The binder in this study covers a mixed surface on a carbonic anhydrase from Catellatospora: a hydrophobic patch of phenylalanine, proline and leucine, polar side chains around its rim, and an exposed strand edge.

Target sequence: MLADGQHPFVITVACADSRATPEIVFDQGLGDVFDNRVAGNIVDDVVLAGIEYALAHMAPPLLMMLGHERCGAVTAAIDAVRTAAMPAGHMVSIVARLRPVAEAALHRPGDPVANAVRANIRAQLDHVLRRSSLVAELANSGQVQLVGALYDLDTGRVTVL

Starting binder, a 63-residue minibinder: MSRRSFYAQVRPDPDGETATLKLYFTMPDRPPRVLTIRLSLDEDGEPRIPAGFRLATPEELRQ

Predicted starting complex, target first:
């Protein structure tokens, strides 16, 4: 019974975009997903704390970094680089964290937003592994798998990275 | 120490543009779980399986 506690089998870090709800994307029910939803699926210290909490107390076997096509936060970072302007207020915190992938994506052929979305998924997974010795140890010992995935808003299809 | 096993099954869908990916999680301390993903094929028409998952054996698929 969920009233006695939660037993998720997946930790997600996903965008807050209302169209990319991890439970719906992966057809999971109540109690299956330990969610961390932040615009741009960004890993900061609070998200890391959530990941570590879930691993320490519930030991889910999967961490999913879920990005999505046409992410508004990534688009804003691309726009900020192109215009050399920062957004007002606390949006600066999101854009600043996404700037390295946005800058790199603008140097590549193709759609810079699509390029940055994919690169951000990989970068945020790298941030988890570099900044959490707990996650790194559990991944290295085969206790948790880290997977990057990209959700297509138009088709509902997923690309594994 | 608990042993966990992670394996995958992938089947092309009839439309030729997607595949069905199933990720299986066997954990001694709780019931096994399956995650089903409608997977886009890559540019070569090949499905990509996440790192850390091996392909299921025929024996595992019978269970």
């Amino acid at each position: 019974m969920l009233a006695d506690g939660q037993h998720p089998f997946v930790i997600t870090v996903a965008c807050a975009d209302s169209r990319a709800t991890p439970e719906i994307v992966f057809d999971q029910g109540l109690g299956d997903v330990f969610d961390n939803r932040v615009a741009g699926n960004i890993v900061d210290d609070v998200v890391l704390a959530g990941i570590e909490y879930a691993l320490a107390h519930m030991a889910p076997p999967l961490l999913m970094m879920l990005g999505h096509e046409r992410c508004g936060a990534v688009t804003a970072a691309i726009d900020a680089v192109r215009t050399a302007a920062m957004p007002a207020g606390h949006m600066v915190s999101i854009v600043a964290r996404l700037r390295p992938v946005a800058e790199a994506a603008l140097h590549r052929p193709g759609d810079p937003v699509a390029n940055a979305v994919r690169a951000n998924i990989r970068a945020q997974l790298d941030h988890v592994l570099r900044r959490s010795s707990l996650v790194a140890e559990l991944a290295n010992s085969g206790q948790v798998q880290l997977v990057g995935a990209l959700y297509d808003l138009d088709t509902g299809r997923v690309t594994v990275l | 120490m608990s042993r966990r096993s992670f394996y995958a099954q992938v089947r092309p869908d009839p439309d030729g543009e997607t595949a069905t990916l199933k990720l299986y999680f066997t954990m001694p301390d709780r019931p096994p779980r399956v995650l089903t993903i409608r997977l886009s094929l890559d540019e070569d028409g090949e499905p990509r399986i996440p790192a850390g998952f091996r392909l299921a054996t025929p024996e595992e698929l019978r269970q």

At the outset, the binder's third strand pairs with the target's backbone at Val158, while its aromatic side chains gather around the target's Phe9, Pro61, Leu62 and Gln145. All structures and binding outcomes here are computer predictions, not measurements. Each variant makes one edit to the working design, the best binder so far, and is compared with it.

## Variant 1: Phe25→Tyr

Phe25→Tyr, in the binder's second strand, is predicted to impair binding. Phenylalanine rests against the target's Phe9, Pro61 and Leu62, whereas tyrosine misses Leu62. Nearby, the binder's Met27 also loses the target's Pro61. The added hydroxyl probably fits poorly in this nonpolar spot.

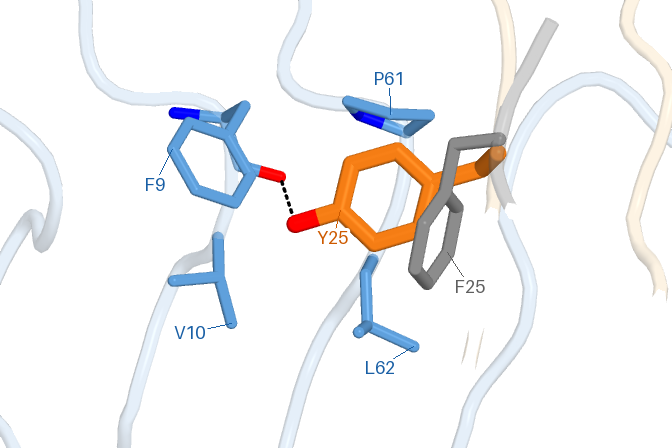
Phe25→Tyr beside the target's Phe9, Val10, Pro61 and Leu62, with the old side chain gray, the new one orange and target residues blue. Only one of the repeated predictions is pictured each time, with dashes for its possible hydrogen bonds; the text follows the consensus of the predictions, so the two can differ.

## Variant 2: Phe25→His

Predicted binding also weakens with Phe25→His. The smaller ring keeps the target's Phe9 and Pro61 but again loses Leu62. Both replacements add polar atoms, suggesting that this site prefers a purely hydrocarbon ring.

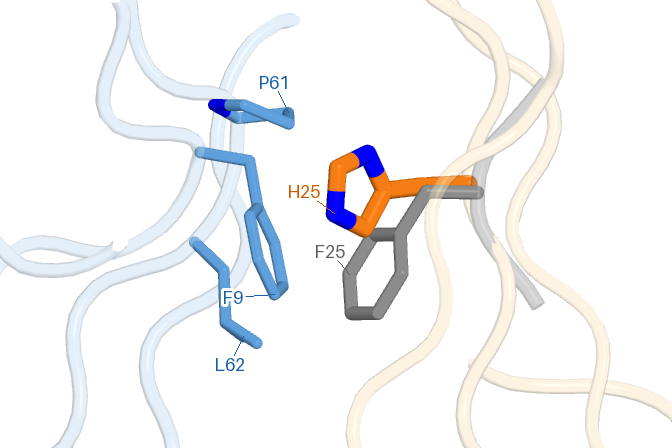
Phe25→His with the target's Phe9, Pro61 and Leu62.

## Variant 3: Arg48→Lys

The loop edit Arg48→Lys leaves predicted binding about the same. Arginine only grazes the target's Val160 and Leu161, while lysine leans on Val160 and hydrogen-bonds to the Leu161 backbone. These peripheral contacts bring no clear gain, so arginine stays.

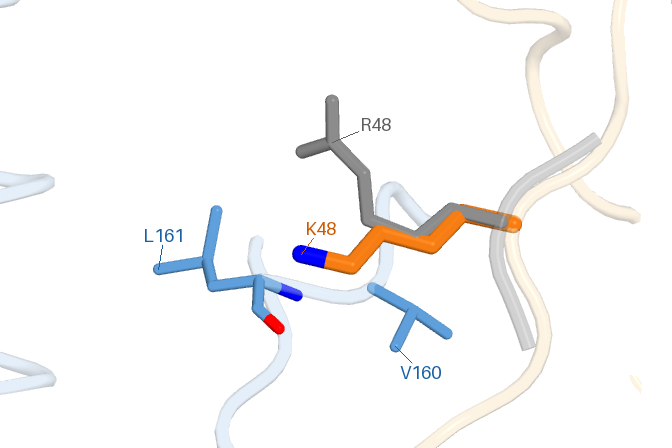
Arg48→Lys near the target's Val160 and Leu161.

## Variant 4: Leu41→Ile

Leu41→Ile makes little difference to predicted binding. Neither side chain touches the target consistently from this loop. Elsewhere, the binder's Arg30 gains hydrogen bonds to the target's backbone at His7 and Pro8, while its Leu39 loses the target's Val160. The edit is not kept.

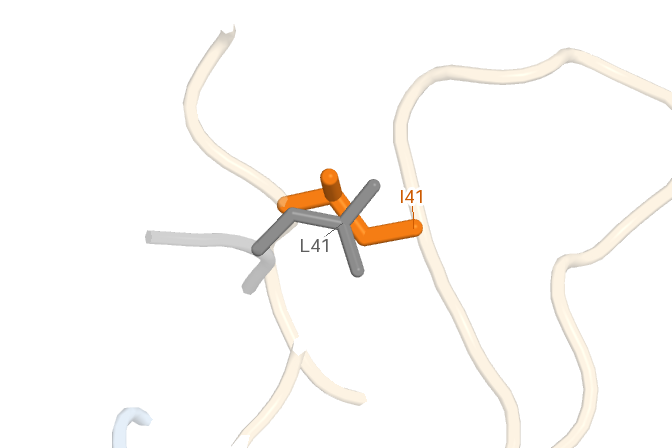
Leu41→Ile, with no target residue close enough to draw.

## Variant 5: Phe53→Tyr

Phe53→Tyr is predicted to impair binding severely. The original loop residue lies against the target's Gln145. With tyrosine, the model cannot place the binder reliably, so a poorly accommodated hydroxyl is only a guess at the cause.

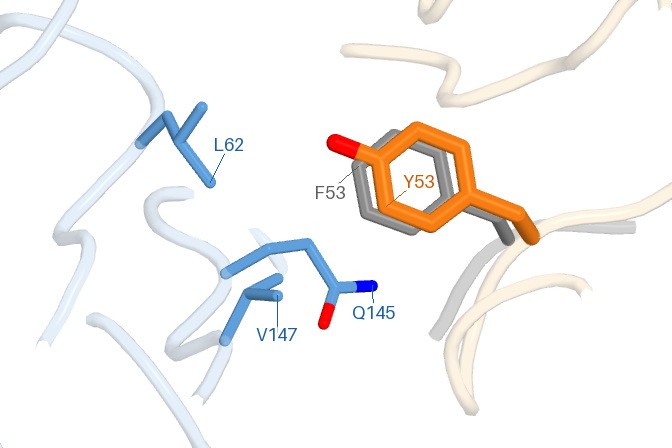
Phe53→Tyr with the target's Leu62, Gln145 and Val147.

## Variant 6: Phe6→Pro

In the first strand, Phe6→Pro is expected to impair binding. Phenylalanine spans the target's Pro61 and Gln145, but proline keeps just Gln145. The binder's Arg4 also loses its hydrogen bonds to the target's backbone at Ala59 and Gln143. Proline is short and lacks a backbone NH, so it may both remove packing and distort the strand.

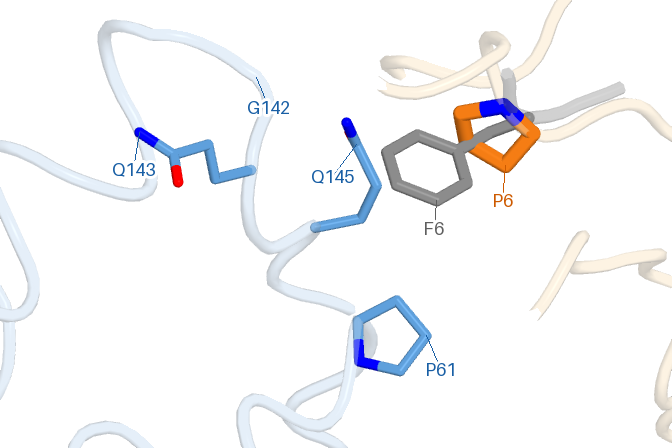
Phe6→Pro with the target's Pro61, Gly142, Gln143 and Gln145.

## Variant 7: Arg33→Glu

Reversing a charge with Arg33→Glu impairs binding in the model. From the third strand, arginine touches the target's Phe9, hydrogen-bonds to Gln28 and forms a salt bridge with Asp32. Glutamate retains only Phe9, and its negative charge is probably unwelcome near Asp32.

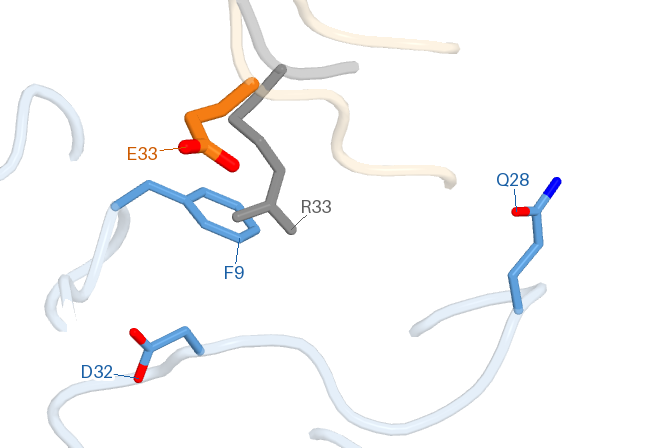
Arg33→Glu with the target's Phe9, Gln28 and Asp32.

## Variant 8: Arg4→Met

Arg4→Met is predicted to improve binding. From the binder's opening loop, arginine hydrogen-bonds to the target's backbone at Ala59 and Gln143. Methionine instead settles against Pro8, Phe9 and Pro61, whose rings plausibly suit a flexible, nonpolar chain.

The whole binder shifts as well. Its Phe6 reaches the target's Leu62 and its Arg30 meets His7, while its Glu17 gives up a salt bridge with the target's Arg157. The Met4 variant becomes the working design.

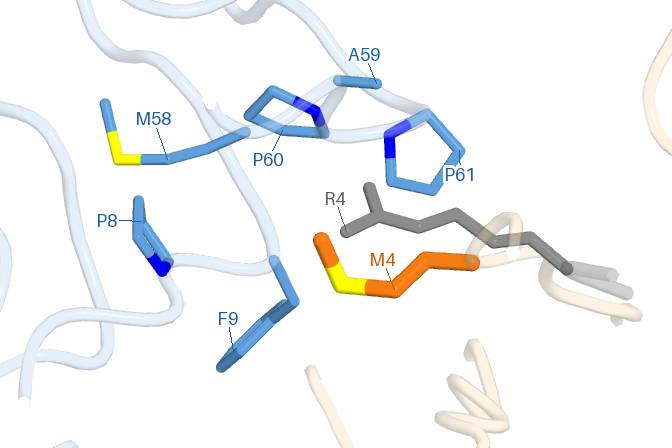
Arg4→Met with the target's Pro8, Phe9 and Met58 through Pro61, the old binder overlaid on the new pose.

## Variant 9: Leu41→Val

With Leu41→Val, predicted binding falls sharply. Neither residue has a lasting target contact, yet the binder moves, and its Met4 and Phe6 lose the target's Phe9 and Leu62, respectively. Direct contacts at position 41 cannot explain this. Since the larger isoleucine was tolerated earlier, side-chain bulk may help support the binder's own fold.

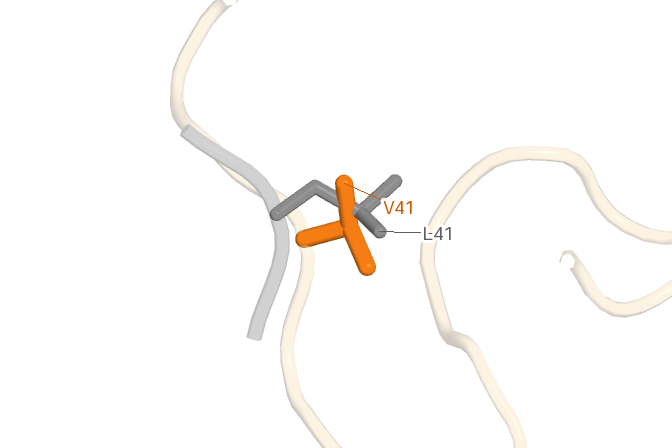
Leu41→Val, with the old binder overlaid on the new pose and no target residue near enough to draw.

## Variant 10: Leu39→Asn

A large predicted loss of binding follows Leu39→Asn in the third strand. Leucine covers the target's Val160. Asparagine leaves it, touching Arg157 and hydrogen-bonding to the backbone at Gly156 and Val158. The binder shifts, again separating its Met4 from the target's Phe9 and its Phe6 from Leu62. The new polar contacts apparently cannot replace the hydrophobic ones.

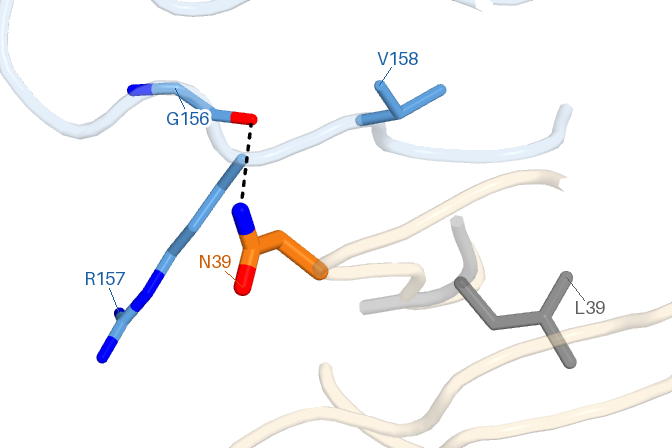
Leu39→Asn with the target's Gly156, Arg157 and Val158, the old binder overlaid on the new pose.

## Variant 11: Val34→His

Val34→His, also in the third strand, is predicted to impair binding. Valine's backbone hydrogen-bonds to the target's Gln28, whereas histidine merely brushes Phe9 and Gln28. The pose changes, costing the same Met4 and Phe6 contacts. Valine favors strand geometry and may hold this backbone in position.

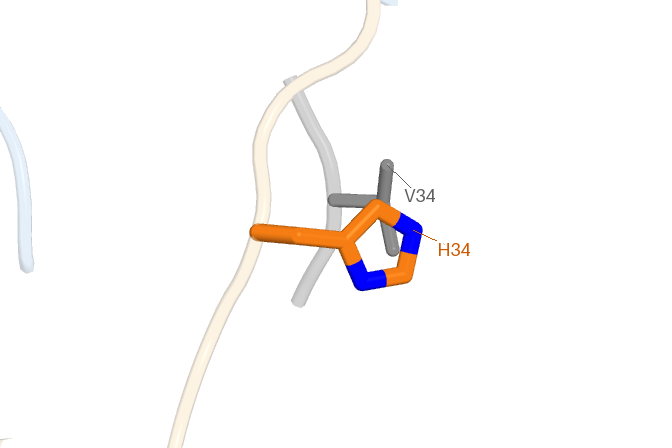
Val34→His, with no target residue within drawing range.

## Variant 12: Ser5→Leu

The model expects Ser5→Leu to impair binding greatly. Serine, in the first strand, hardly reaches the target's Pro61, and leucine finds no consistent partner. The binder moves, and the flanking Met4 and Phe6 again lose the target's Phe9 and Leu62. Why leucine causes this is unclear from its contacts.

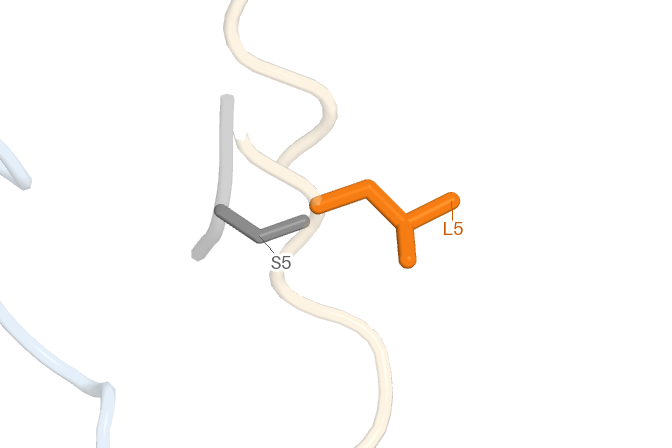
Ser5→Leu, with the old binder overlaid on the new pose and no target residue close enough to show.

## Variant 13: Arg33→Phe

Arg33→Phe is predicted to impair binding substantially. In the working design, arginine lies against the target's Phe9 and pairs with Asp32. The variant has no dependable pose, so its contacts are unknown. Neither phenylalanine nor the earlier glutamate can form that salt bridge, which suggests that the positive charge matters.

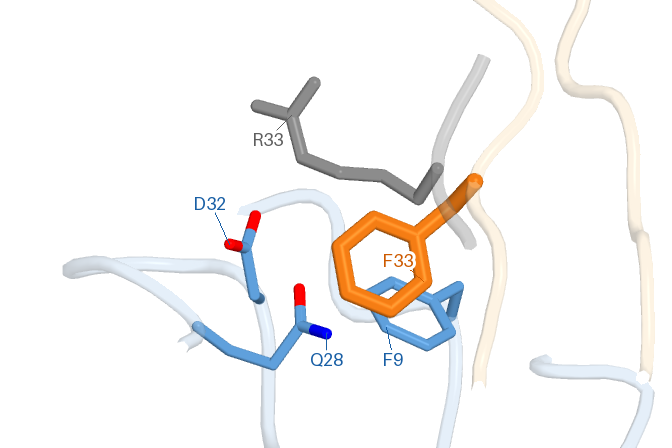
Arg33→Phe, overlaid on the earlier design's pose, with the target's Phe9, Gln28 and Asp32.

## Variant 14: Met4→Ile

Modelled binding declines with Met4→Ile. Methionine touches the target's Pro8, Phe9 and Pro61, while isoleucine sits against Pro61 and Gln143 in a shifted pose. Hydrophobicity alone seems insufficient here, as the shorter, branched chain may lack methionine's reach.

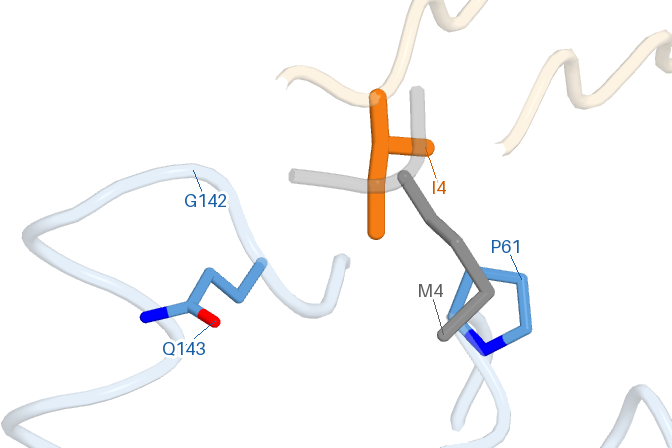
Met4→Ile with the target's Pro61, Gly142 and Gln143, the old binder overlaid on the new pose.

## Variant 15: Ile37→Leu

Ile37→Leu, in the third strand, is expected to improve binding. Isoleucine contacts the target's Phe26, Val158 and Val160, and leucine keeps these while adding Met64. The binder's nearby Leu35 also gains the target's Gln28. Moving the branch one carbon farther from the backbone probably fills this hydrophobic site better. Leu37 joins Met4 in the working design.

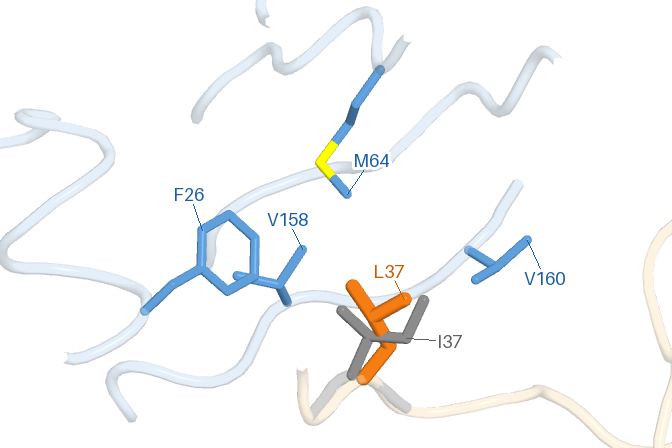
Ile37→Leu with the target's Phe26, Met64, Val158 and Val160.

## Variant 16: Phe25→Tyr

Repeated alongside Met4 and Leu37, Phe25→Tyr is predicted to impair binding drastically. Phenylalanine still rests on the target's Phe9, Pro61 and Leu62, but the tyrosine variant cannot be positioned with confidence. This agrees with the earlier preference for a nonpolar ring, although no new contacts can be read.

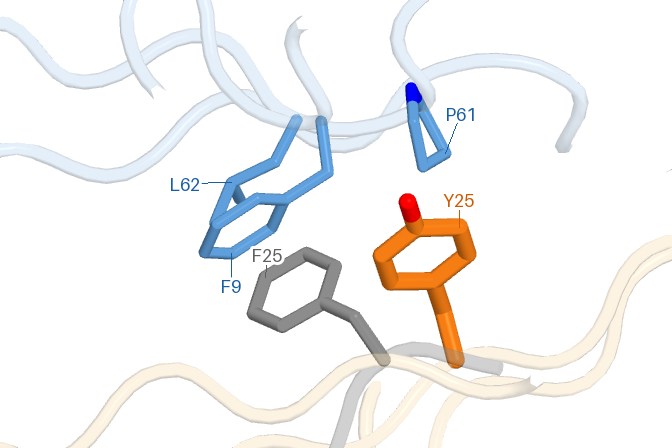
Phe25→Tyr with the target's Phe9, Pro61 and Leu62.

## What this target wants

The best design carries Arg4→Met and Ile37→Leu. It is predicted to bind far better than the starting binder, and its interface is modelled with confidence.

Final binder: MSRMSFYAQVRPDPDGETATLKLYFTMPDRPPRVLTLRLSLDEDGEPRIPAGFRLATPEELRQ

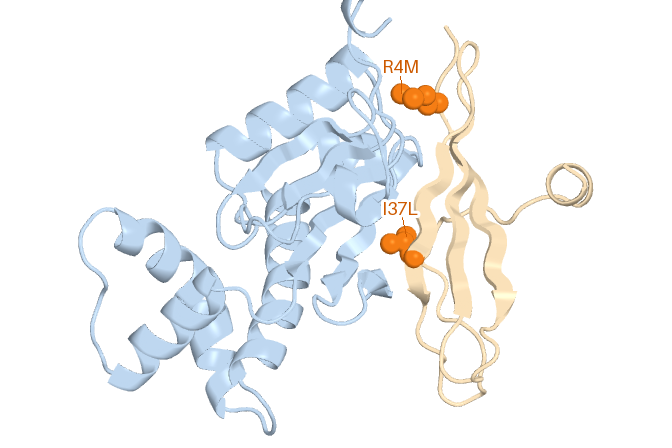
The final complex, with the target pale blue, the binder pale orange and the changed side chains, Met4 and Leu37, as orange spheres.

The predictions favor close nonpolar packing in two regions. In the first, the binder's Met4, Phe6, Phe25 and Phe53 together cover the target's Pro8, Phe9, Pro61, Leu62, Gln145 and Val147. Position 4 does best with a long, flexible, uncharged chain, and the other three with phenylalanine. In the second, the binder's Leu35, Leu37 and Leu39 cover the target's Phe26, Met64, Val158 and Val160, with leucine preferred to isoleucine at 37.

Polar contacts frame this packing. The predictions favor a positive charge at binder position 33, facing the target's Asp32, and valine at 34, whose backbone bonds to the target's Gln28. The binder's Arg38, never edited, pairs its backbone with the target's Val158 and Val160.

The same predictions argue against polar groups at binder positions 25, 39 and 53, proline at 6, and loss of the charge at 33. They also disfavor leucine at 5 and valine at 41, so even positions with little target contact need care.